Engineer: The target is an IclR family transcriptional regulator domain-containing protein from Pseudophaeobacter leonis. Its site mixes aliphatic side chains with exposed backbone and charged groups, so a binder has to cover a greasy surface without stranding the polar atoms beside it.

The target sequence: MLDRLRQDLGESVMACRFTPRGPLCVAVSLAQRPISVQIRTGTTLPMMCTAQGRLFLAGMSRRDRLQWATAQGESPEALAALEPVLARMRTEGHALNQGDNEPDIAAVSVPIKGAGRSALTLSVFGTLSRFDPGFIQRAQAVLKAAAAELVAEIAS

The starting minibinder, 94 residues long: KKKLQKLAEKSKDPNLTIKEFESIFLYFQVLYQSFTDKGQASEEYSEELERLFAKFEKVFAKAEEDPSYLKELQEVQIQIAKVLVKIFKEAENN

Co-folded model of the target and the binder:
């Protein structure tokens, strides 16, 4: 599946699992480009500044986010600053990162499950310059459809 | 579920590629999420699966560079499949 998504979108695609330390890459298909972002299975991403991490946070209750932040030593002030973004993500069912983790890197992420709370994400990522609004909108639709397909295949 | 049984049998295929291992691993992640969402995975099974997931990831990284690790990777994947089957069977009986 990920190779198909990478071929369709022309950018790298990955799936991540929630861990307390951050999203952990469980599968990835990297774009074949001379200069590209390199992430492999087993890589853990930052929770607070990635699209994947923010999606996981958005799916938690406020109490659970505070408990998580305390356990990980994250600033309650930094978490509070994210609340408007997290609320929007819960409403929209996707996350967008445009340089908040790495200045020249963008990512679009969706939950795998369709519910507001999820332990898994499906994401596309690459250089910021290639993530124009038209691509972002297409990526959101393609990723949401693929996430639903994964869930449907295991439910049958 | 029939999908879990198919994946468990596929995990035993002696000709699996590194990408097929990764694909099956992703489906196992989605299955595990489904079980935990329904409260069907005991704490004991969840802890065992998390340990096996970490082991799979470590061995997978080695297998990407050295195909001799593919047999060990397959052994770990089969163990994951067995735990998932146990969770499913216990859920069926409740």
């Amino acid at each position: 599946m990920l190779d198909r998504l990478r071929q369709d979108l022309g950018e790298s695609v990955m799936a991540c699992r929630f861990t307390p330390r951050g999203p952990l890459c469980v599968a990835v298909s990297l774009a074949q480009r001379p200069i590209s972002v390199q992430i492999r299975t087993g890589t853990t991403l930052p929770m607070m500044c990635t699209a994947q991490g923010r999606l996981f946070l958005a799916g938690m209750s406020r109490r659970d986010r505070l408990q998580w932040a305390t356990a990980q030593g994250e600033s309650p002030e930094a978490l509070a600053a994210l609340e408007p973004v997290l609320a929007r993500m819960r409403t929209e069912g996707h996350a967008l990162n445009q340089g908040d983790n790495e200045p020249d890197i963008a990512a679009v992420s969706v939950p795998i499950k369709g519910a507001g709370r999820s332990a898994l994400t499906l994401s596309v990522f690459g250089t910021l310059s290639r993530f124009d609004p038209g691509f972002i909108q297409r990526a959101q639709a393609v990723l949401k459809a693929a996430a639903a397909e994964l869930v449907a295949e295991i439910a049958s | 579920k029939k999908k879990l049984q198919k994946l468990a049998e596929k995990s035993k295929d002696p000709n699996l590629t590194i990408k097929e291992f990764e694909s099956i691993f992703l489906y196992f992640q989605v299955l595990y999420q489904s079980f935990t969402d329904k409260g069907q995975a005991s704490e004991e099974y969840s802890e065992e699966l998390e340990r096996l997931f970490a082991k799979f990831e470590k061995v997978f990284a080695k297998a990407e560079e050295d195909p001799s690790y593919l047999k060990e990777l397959q052994e770990v994947q089969i163990q994951i499949a067995k735990v998932l089957v146990k969770i499913f069977k216990e859920a069926e009986n409740n």

Analyst: The binder meets that surface mainly through helices 2 and 3. Every structure and outcome here is a computed prediction rather than a laboratory measurement.

Engineer: Is a binder carrying p.Glu22Gln and p.Ala54Asn expected to keep, gain or lose binding?

Analyst: It is predicted to gain, and becomes the current lead. On helix 2, Gln22 keeps the glutamate's contacts, resting against target Ala27 and hydrogen bonding to target Thr41 and the Val28 backbone. On helix 3, Asn54 bonds to target Arg17, where alanine had no steady partner. Binder Gln29 loses its Arg17 bond, while the backbone of binder Ala61 gains one to target Arg40. Either mutation could be responsible.

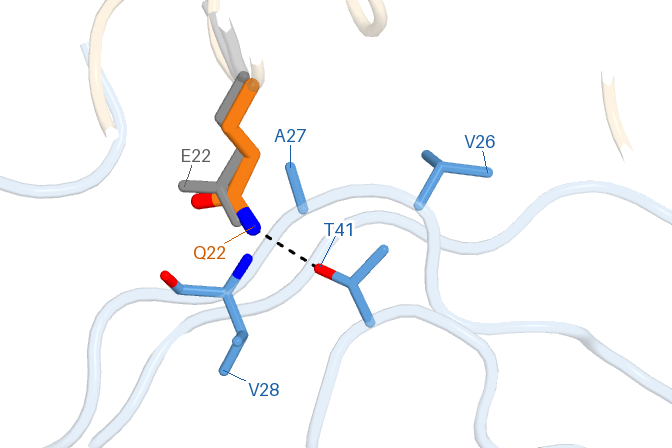
Mutation p.Glu22Gln beside target Ala27, Val28 and Thr41, with the old side chain gray, the new one orange and target residues blue. The close-ups each come from a single predicted structure, whose polar contacts are dashed; the description keeps to bonds found in a majority of the models.

Engineer: Which should bind more tightly, the current lead or a mutant with p.Tyr27Arg and p.Glu57His?

Analyst: Neither; they look equivalent in prediction, so the lead stays. Binder Arg27 replaces a hydrogen bond to target Glu153 with a salt bridge, while binder His57 gives up the salt bridge to target Arg17. The effects may offset each other.

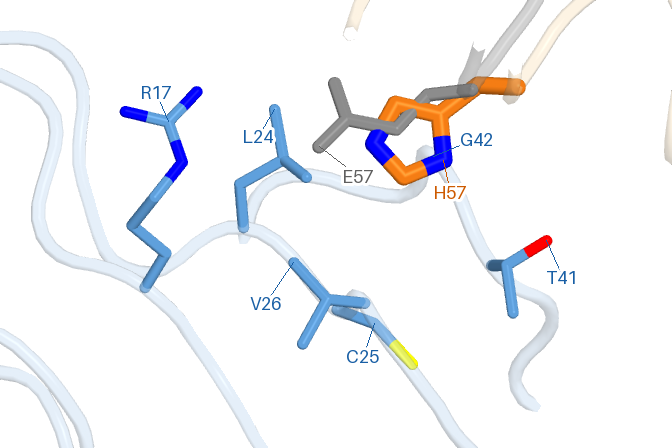
Mutation p.Glu57His near target Arg17, Leu24, Val26 and Gly42.

Engineer: Explain what p.Gln22Tyr does to binding.

Analyst: It greatly impairs predicted binding. The glutamine bonds to target Val28 and Thr41, whereas the mutant cannot be placed reliably at all. A rigid ring is probably too bulky here.

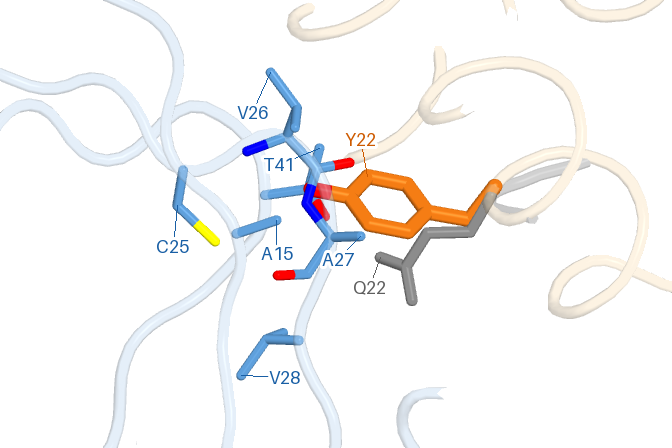
Mutant p.Gln22Tyr laid onto the earlier design's pose, with target Ala27, Val28 and Thr41.

Engineer: True or false: p.Phe25His costs the binder some binding.

Analyst: False; predicted binding improves, and this becomes the current lead. Both rings lie against target Val26. Binder Gln29 regains its bond to target Arg17, while binder Glu50 loses its salt bridge there. A smaller, more polar ring may suit the arginine's neighborhood, though the contacts do not settle it.

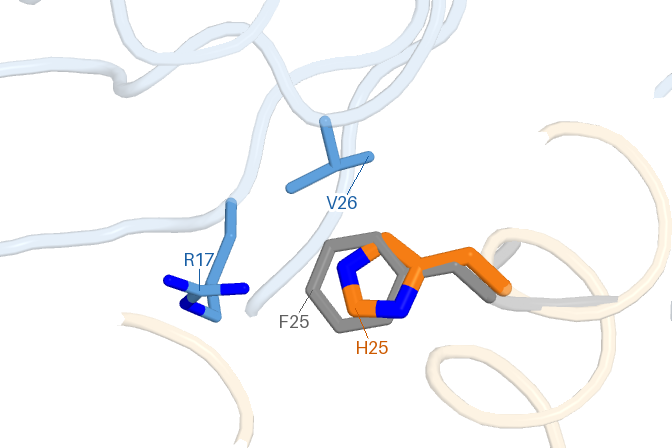
Mutation p.Phe25His with target Arg17 and Val26.

Engineer: Can p.Val30Trp be regarded as beneficial?

Analyst: No, it is predicted to be highly detrimental. The valine on helix 2 sits against target Ile154, and with tryptophan no dependable complex emerges. The indole presumably needs more room than this hydrophobic patch offers.

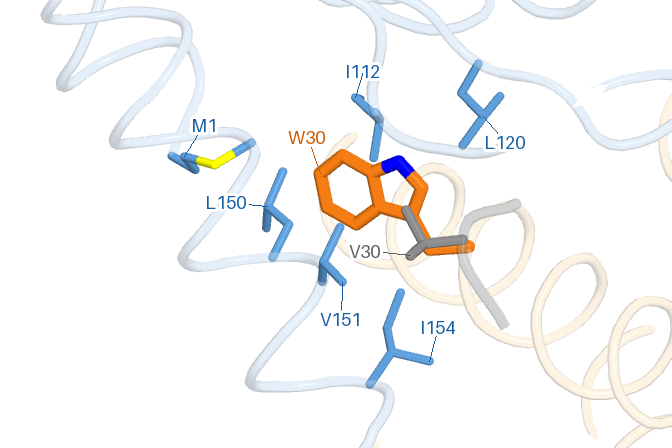
Mutation p.Val30Trp among target Ile112, Leu120, Leu150 and Ile154.

Engineer: Do p.Leu31Met and p.Glu57Val together weaken or strengthen binding?

Analyst: They weaken it in prediction. Binder Met31 touches target Ile154 just as leucine does. Binder Val57 finds target Val26 and Gly42 but forfeits Leu24 and the Arg17 salt bridge. The missing charge is a plausible cause, although methionine may contribute.

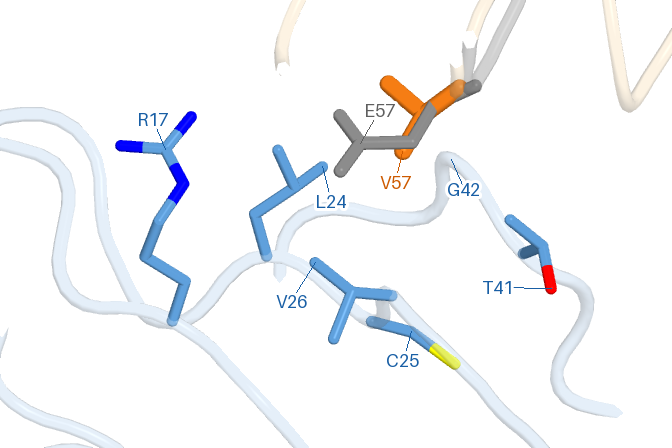
Mutation p.Glu57Val near target Arg17, Leu24, Val26 and Thr41.

Engineer: Should p.Leu26Ala keep, gain or lose binding?

Analyst: It is expected to lose a great deal. The leucine on helix 2 spans target Leu2 and Leu150, and the mutant has no trustworthy bound arrangement. A methyl group likely leaves that greasy space unfilled.

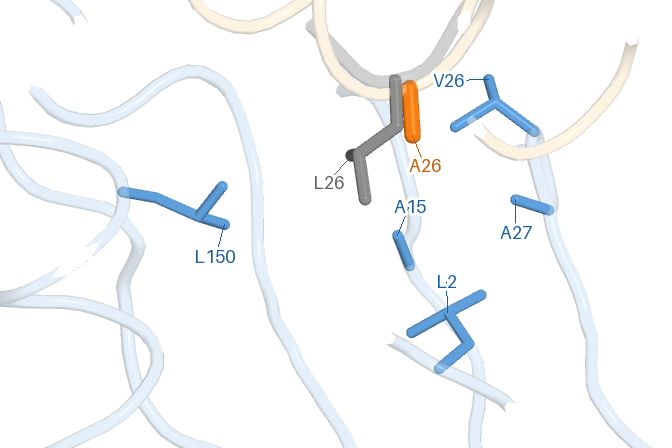
Mutation p.Leu26Ala with target Leu2, Ala15 and Leu150.

Engineer: Compare p.Gln29Phe with the current lead: which binds more tightly?

Analyst: The lead, by a wide predicted margin. Binder Gln29 lies against target Val26 and Leu120 while hydrogen bonding to Arg17. Phenylalanine touches target Arg17, Ala119 and Leu120 but cannot make that bond, which suggests this spot prefers a slender side chain with a polar tip.

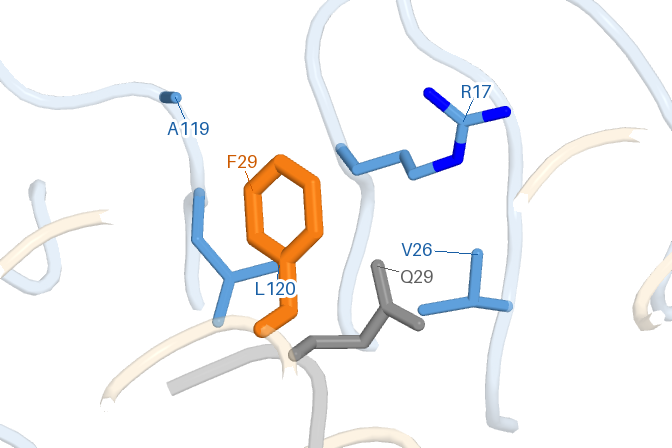
Mutation p.Gln29Phe among target Arg17, Val26, Ala119 and Leu120.

Engineer: What do p.Asp37Val and p.Phe53Tyr do to binding?

Analyst: They impair modelled binding. Binder Asp37 only grazes target Lys113, and valine has no lasting partner. Binder Tyr53 leans on target Arg17 as phenylalanine does. These small differences do not identify the cause.

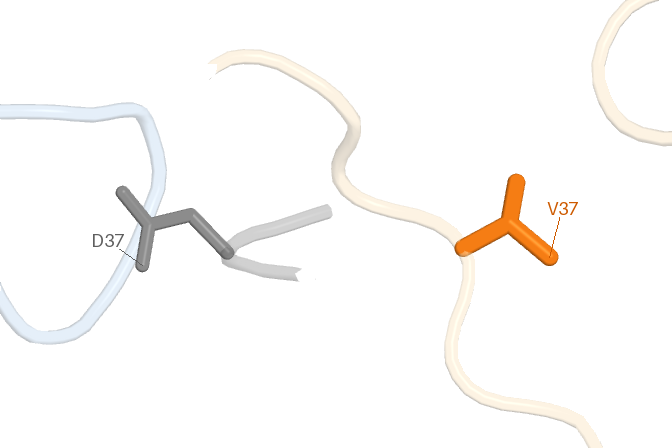
Mutation p.Asp37Val, with the old binder laid onto the new pose and no target residue close enough to draw.

Engineer: True or false: p.Phe53Tyr alone costs binding.

Analyst: True, predicted binding falls, so the previous loss need not involve the valine. The ring on helix 3 still meets target Arg17, while binder Leu26 shifts from target Leu150 to Ala15. The added hydroxyl may nudge the binder's seating.

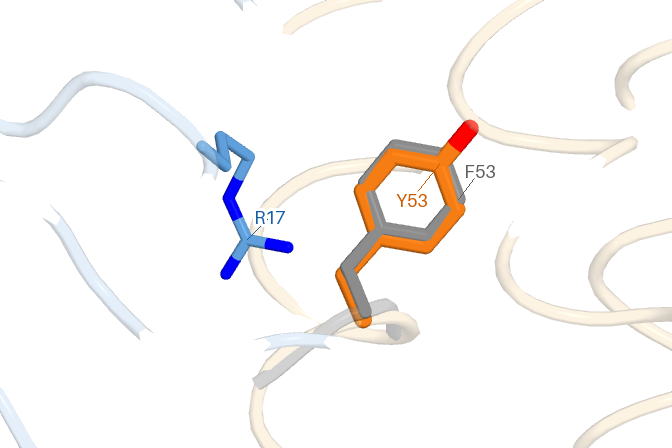
Mutation p.Phe53Tyr beside target Arg17.

Engineer: Is p.Phe60Asp beneficial for engaging the target?

Analyst: No, it is computed to be strongly detrimental. This helix 3 position trades packing against target Thr41 for a hydrogen bond to it, and binder Gln22 loses its hold on target Ala27, Val28 and Thr41. The ring may shelter and support that polar network.

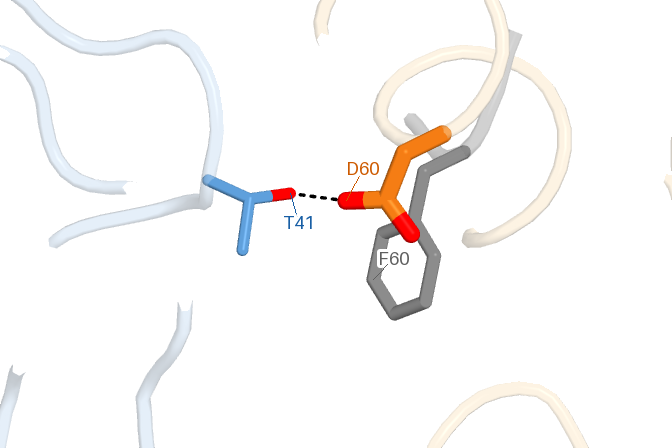
Mutation p.Phe60Asp beside target Thr41.

Engineer: Does p.Leu26Tyr weaken or strengthen binding?

Analyst: It sharply weakens predicted binding. Tyrosine keeps target Leu2 and Leu150 and adds Met1, Ala15, Ala27 and Ile112. Touching more need not mean fitting better: crowding or a buried hydroxyl could be the cost. With alanine also failing, the space seems sized for leucine.

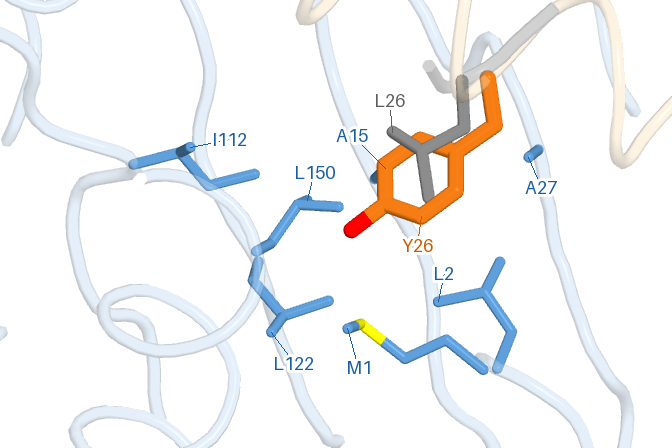
Mutation p.Leu26Tyr among target Leu2, Ala15, Ile112 and Leu150.

Engineer: Is a mutant with p.Gln22Glu and p.Glu57Asp expected to keep, gain or lose binding?

Analyst: It is expected to lose heavily. Both positions let go of target Thr41, although Asp57 retains the salt bridge to target Arg17. Binder Leu26 also leaves target Leu2 and Leu150. Even conservative swaps can apparently shift the interface, but this pair cannot apportion the blame.

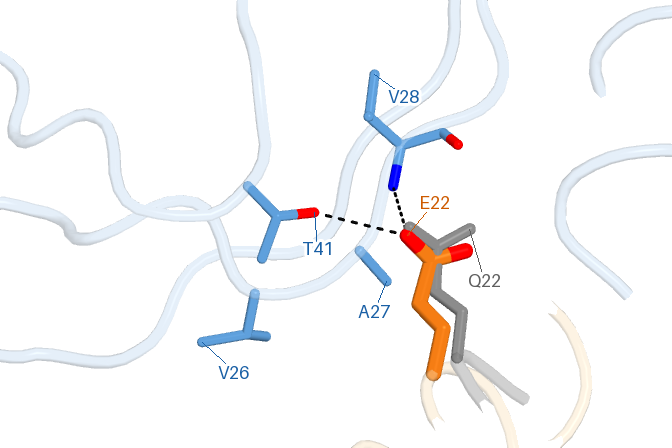
Mutation p.Gln22Glu with target Ala27, Val28 and Thr41.

Engineer: Which binds more tightly, the mutant with p.Gln22Tyr and p.Val30Leu or the current lead?

Analyst: The lead is predicted to, by far. The mutant has no credible placement from which to read contacts. Tyrosine at binder position 22 does that alone, so little can be inferred about leucine at 30.

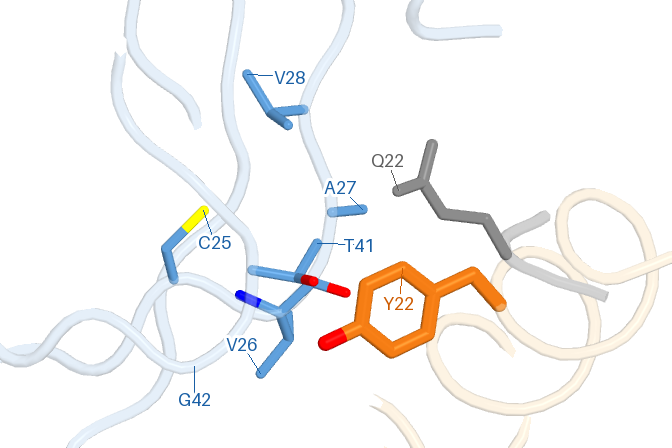
Mutation p.Gln22Tyr near target Val26, Ala27, Val28 and Thr41.

Engineer: Explain the effect of p.Glu57Leu with p.Glu64Asn.

Analyst: They impair predicted binding. Binder Leu57 rests on target Leu24, Val26 and Thr41 but cannot pair with Arg17, and binder Asn64 drops the salt bridge to target Arg40. Helix 3 probably benefits from matching those positive charges, though neither loss is isolated.

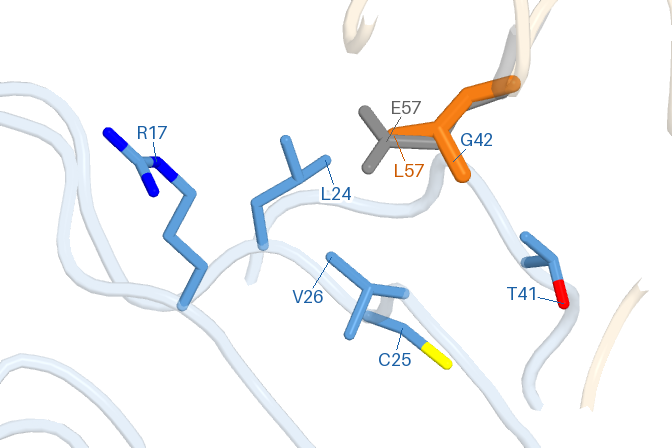
Mutation p.Glu57Leu with target Arg17, Leu24, Val26 and Thr41.

Engineer: True or false: p.Gln22Phe costs binding.

Analyst: True, and the predicted loss is large, with no reliable docking. Phenylalanine cannot replace the glutamine's hydrogen bonds to target Val28 and Thr41. Since tyrosine fares similarly, the ring itself looks like the trouble.

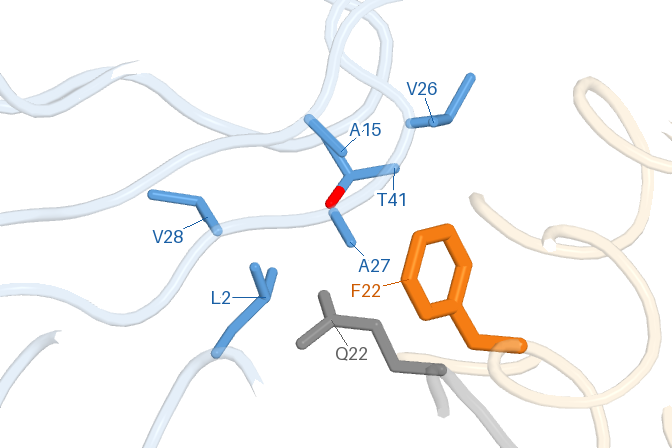
Mutation p.Gln22Phe near target Ala15, Ala27, Val28 and Thr41.

Engineer: Can p.Lys1Asn be counted as beneficial?

Analyst: Yes, it is predicted to help, and becomes the current lead. Lysine in the binder's opening loop has no steady partner, whereas asparagine hydrogen bonds to the backbone of target Ile154. Binder Lys3 also settles against that isoleucine as binder Tyr27 leaves it. The short amide may secure the interface's edge.

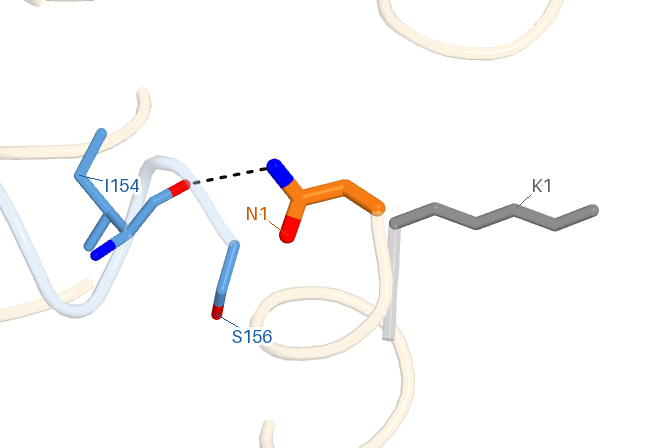
Mutation p.Lys1Asn beside target Ile154 and Ser156.

Engineer: Does p.Glu57Asp by itself weaken or strengthen binding?

Analyst: It weakens modelled binding. The salt bridge to target Arg17 survives, but contact with target Leu24 and Thr41 disappears, and binder Leu26 slips off target Leu2 and Leu150. Glutamate's extra methylene seems to let it pair and pack at once.

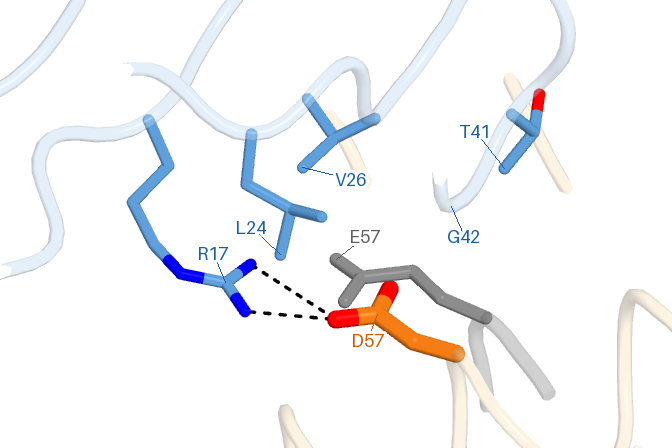
Mutation p.Glu57Asp with target Arg17, Leu24 and Thr41.

Engineer: Which design is best overall?

Analyst: The one carrying p.Lys1Asn, p.Glu22Gln, p.Phe25His and p.Ala54Asn. Its predicted binding is far better than the starting design's, and its interface is modelled with confidence.

Its sequence: NKKLQKLAEKSKDPNLTIKEFQSIHLYFQVLYQSFTDKGQASEEYSEELERLFNKFEKVFAKAEEDPSYLKELQEVQIQIAKVLVKIFKEAENN

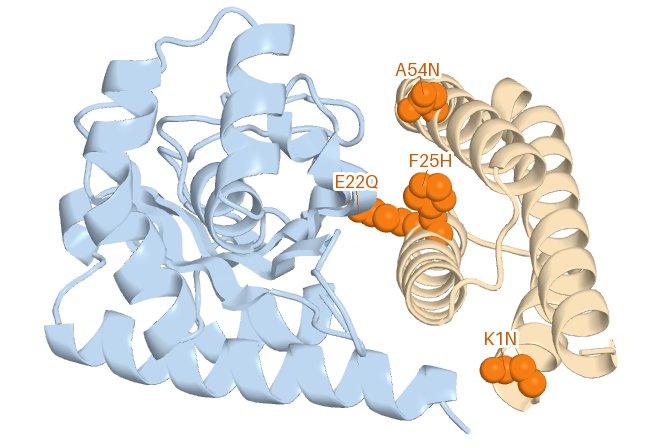
The whole final complex, target pale blue and binder pale orange, with side chains that differ from the start as orange spheres.

Engineer: What does this target want from a binder?

Analyst: The predictions favor a closely fitted aliphatic center on helix 2: Leu26 against target Leu2 and Leu150, and Val30 among target Ile112, Leu120, Leu150 and Ile154. Around it they favor amides, with binder Gln22 bonding to the target's Val28 backbone and binder Gln29 to target Arg17. Binder Gln33 also grips the target's backbone, though no mutant tests it. At the edges, they prefer binder His25 over target Val26 and binder Asn1 beside target Ile154.

On helix 3, they favor surrounding target Arg17 with Phe53, Asn54 and Glu57, covering target Thr41 with Phe60, and offering Glu64 to target Arg40, although the evidence for Asn54 and Glu64 comes from paired mutations. They advise against aromatic rings at binder positions 22, 26, 29 and 30, alanine at 26, a hydroxyl on the ring at 53, a shorter acid at 57, and aspartate in place of the ring at 60.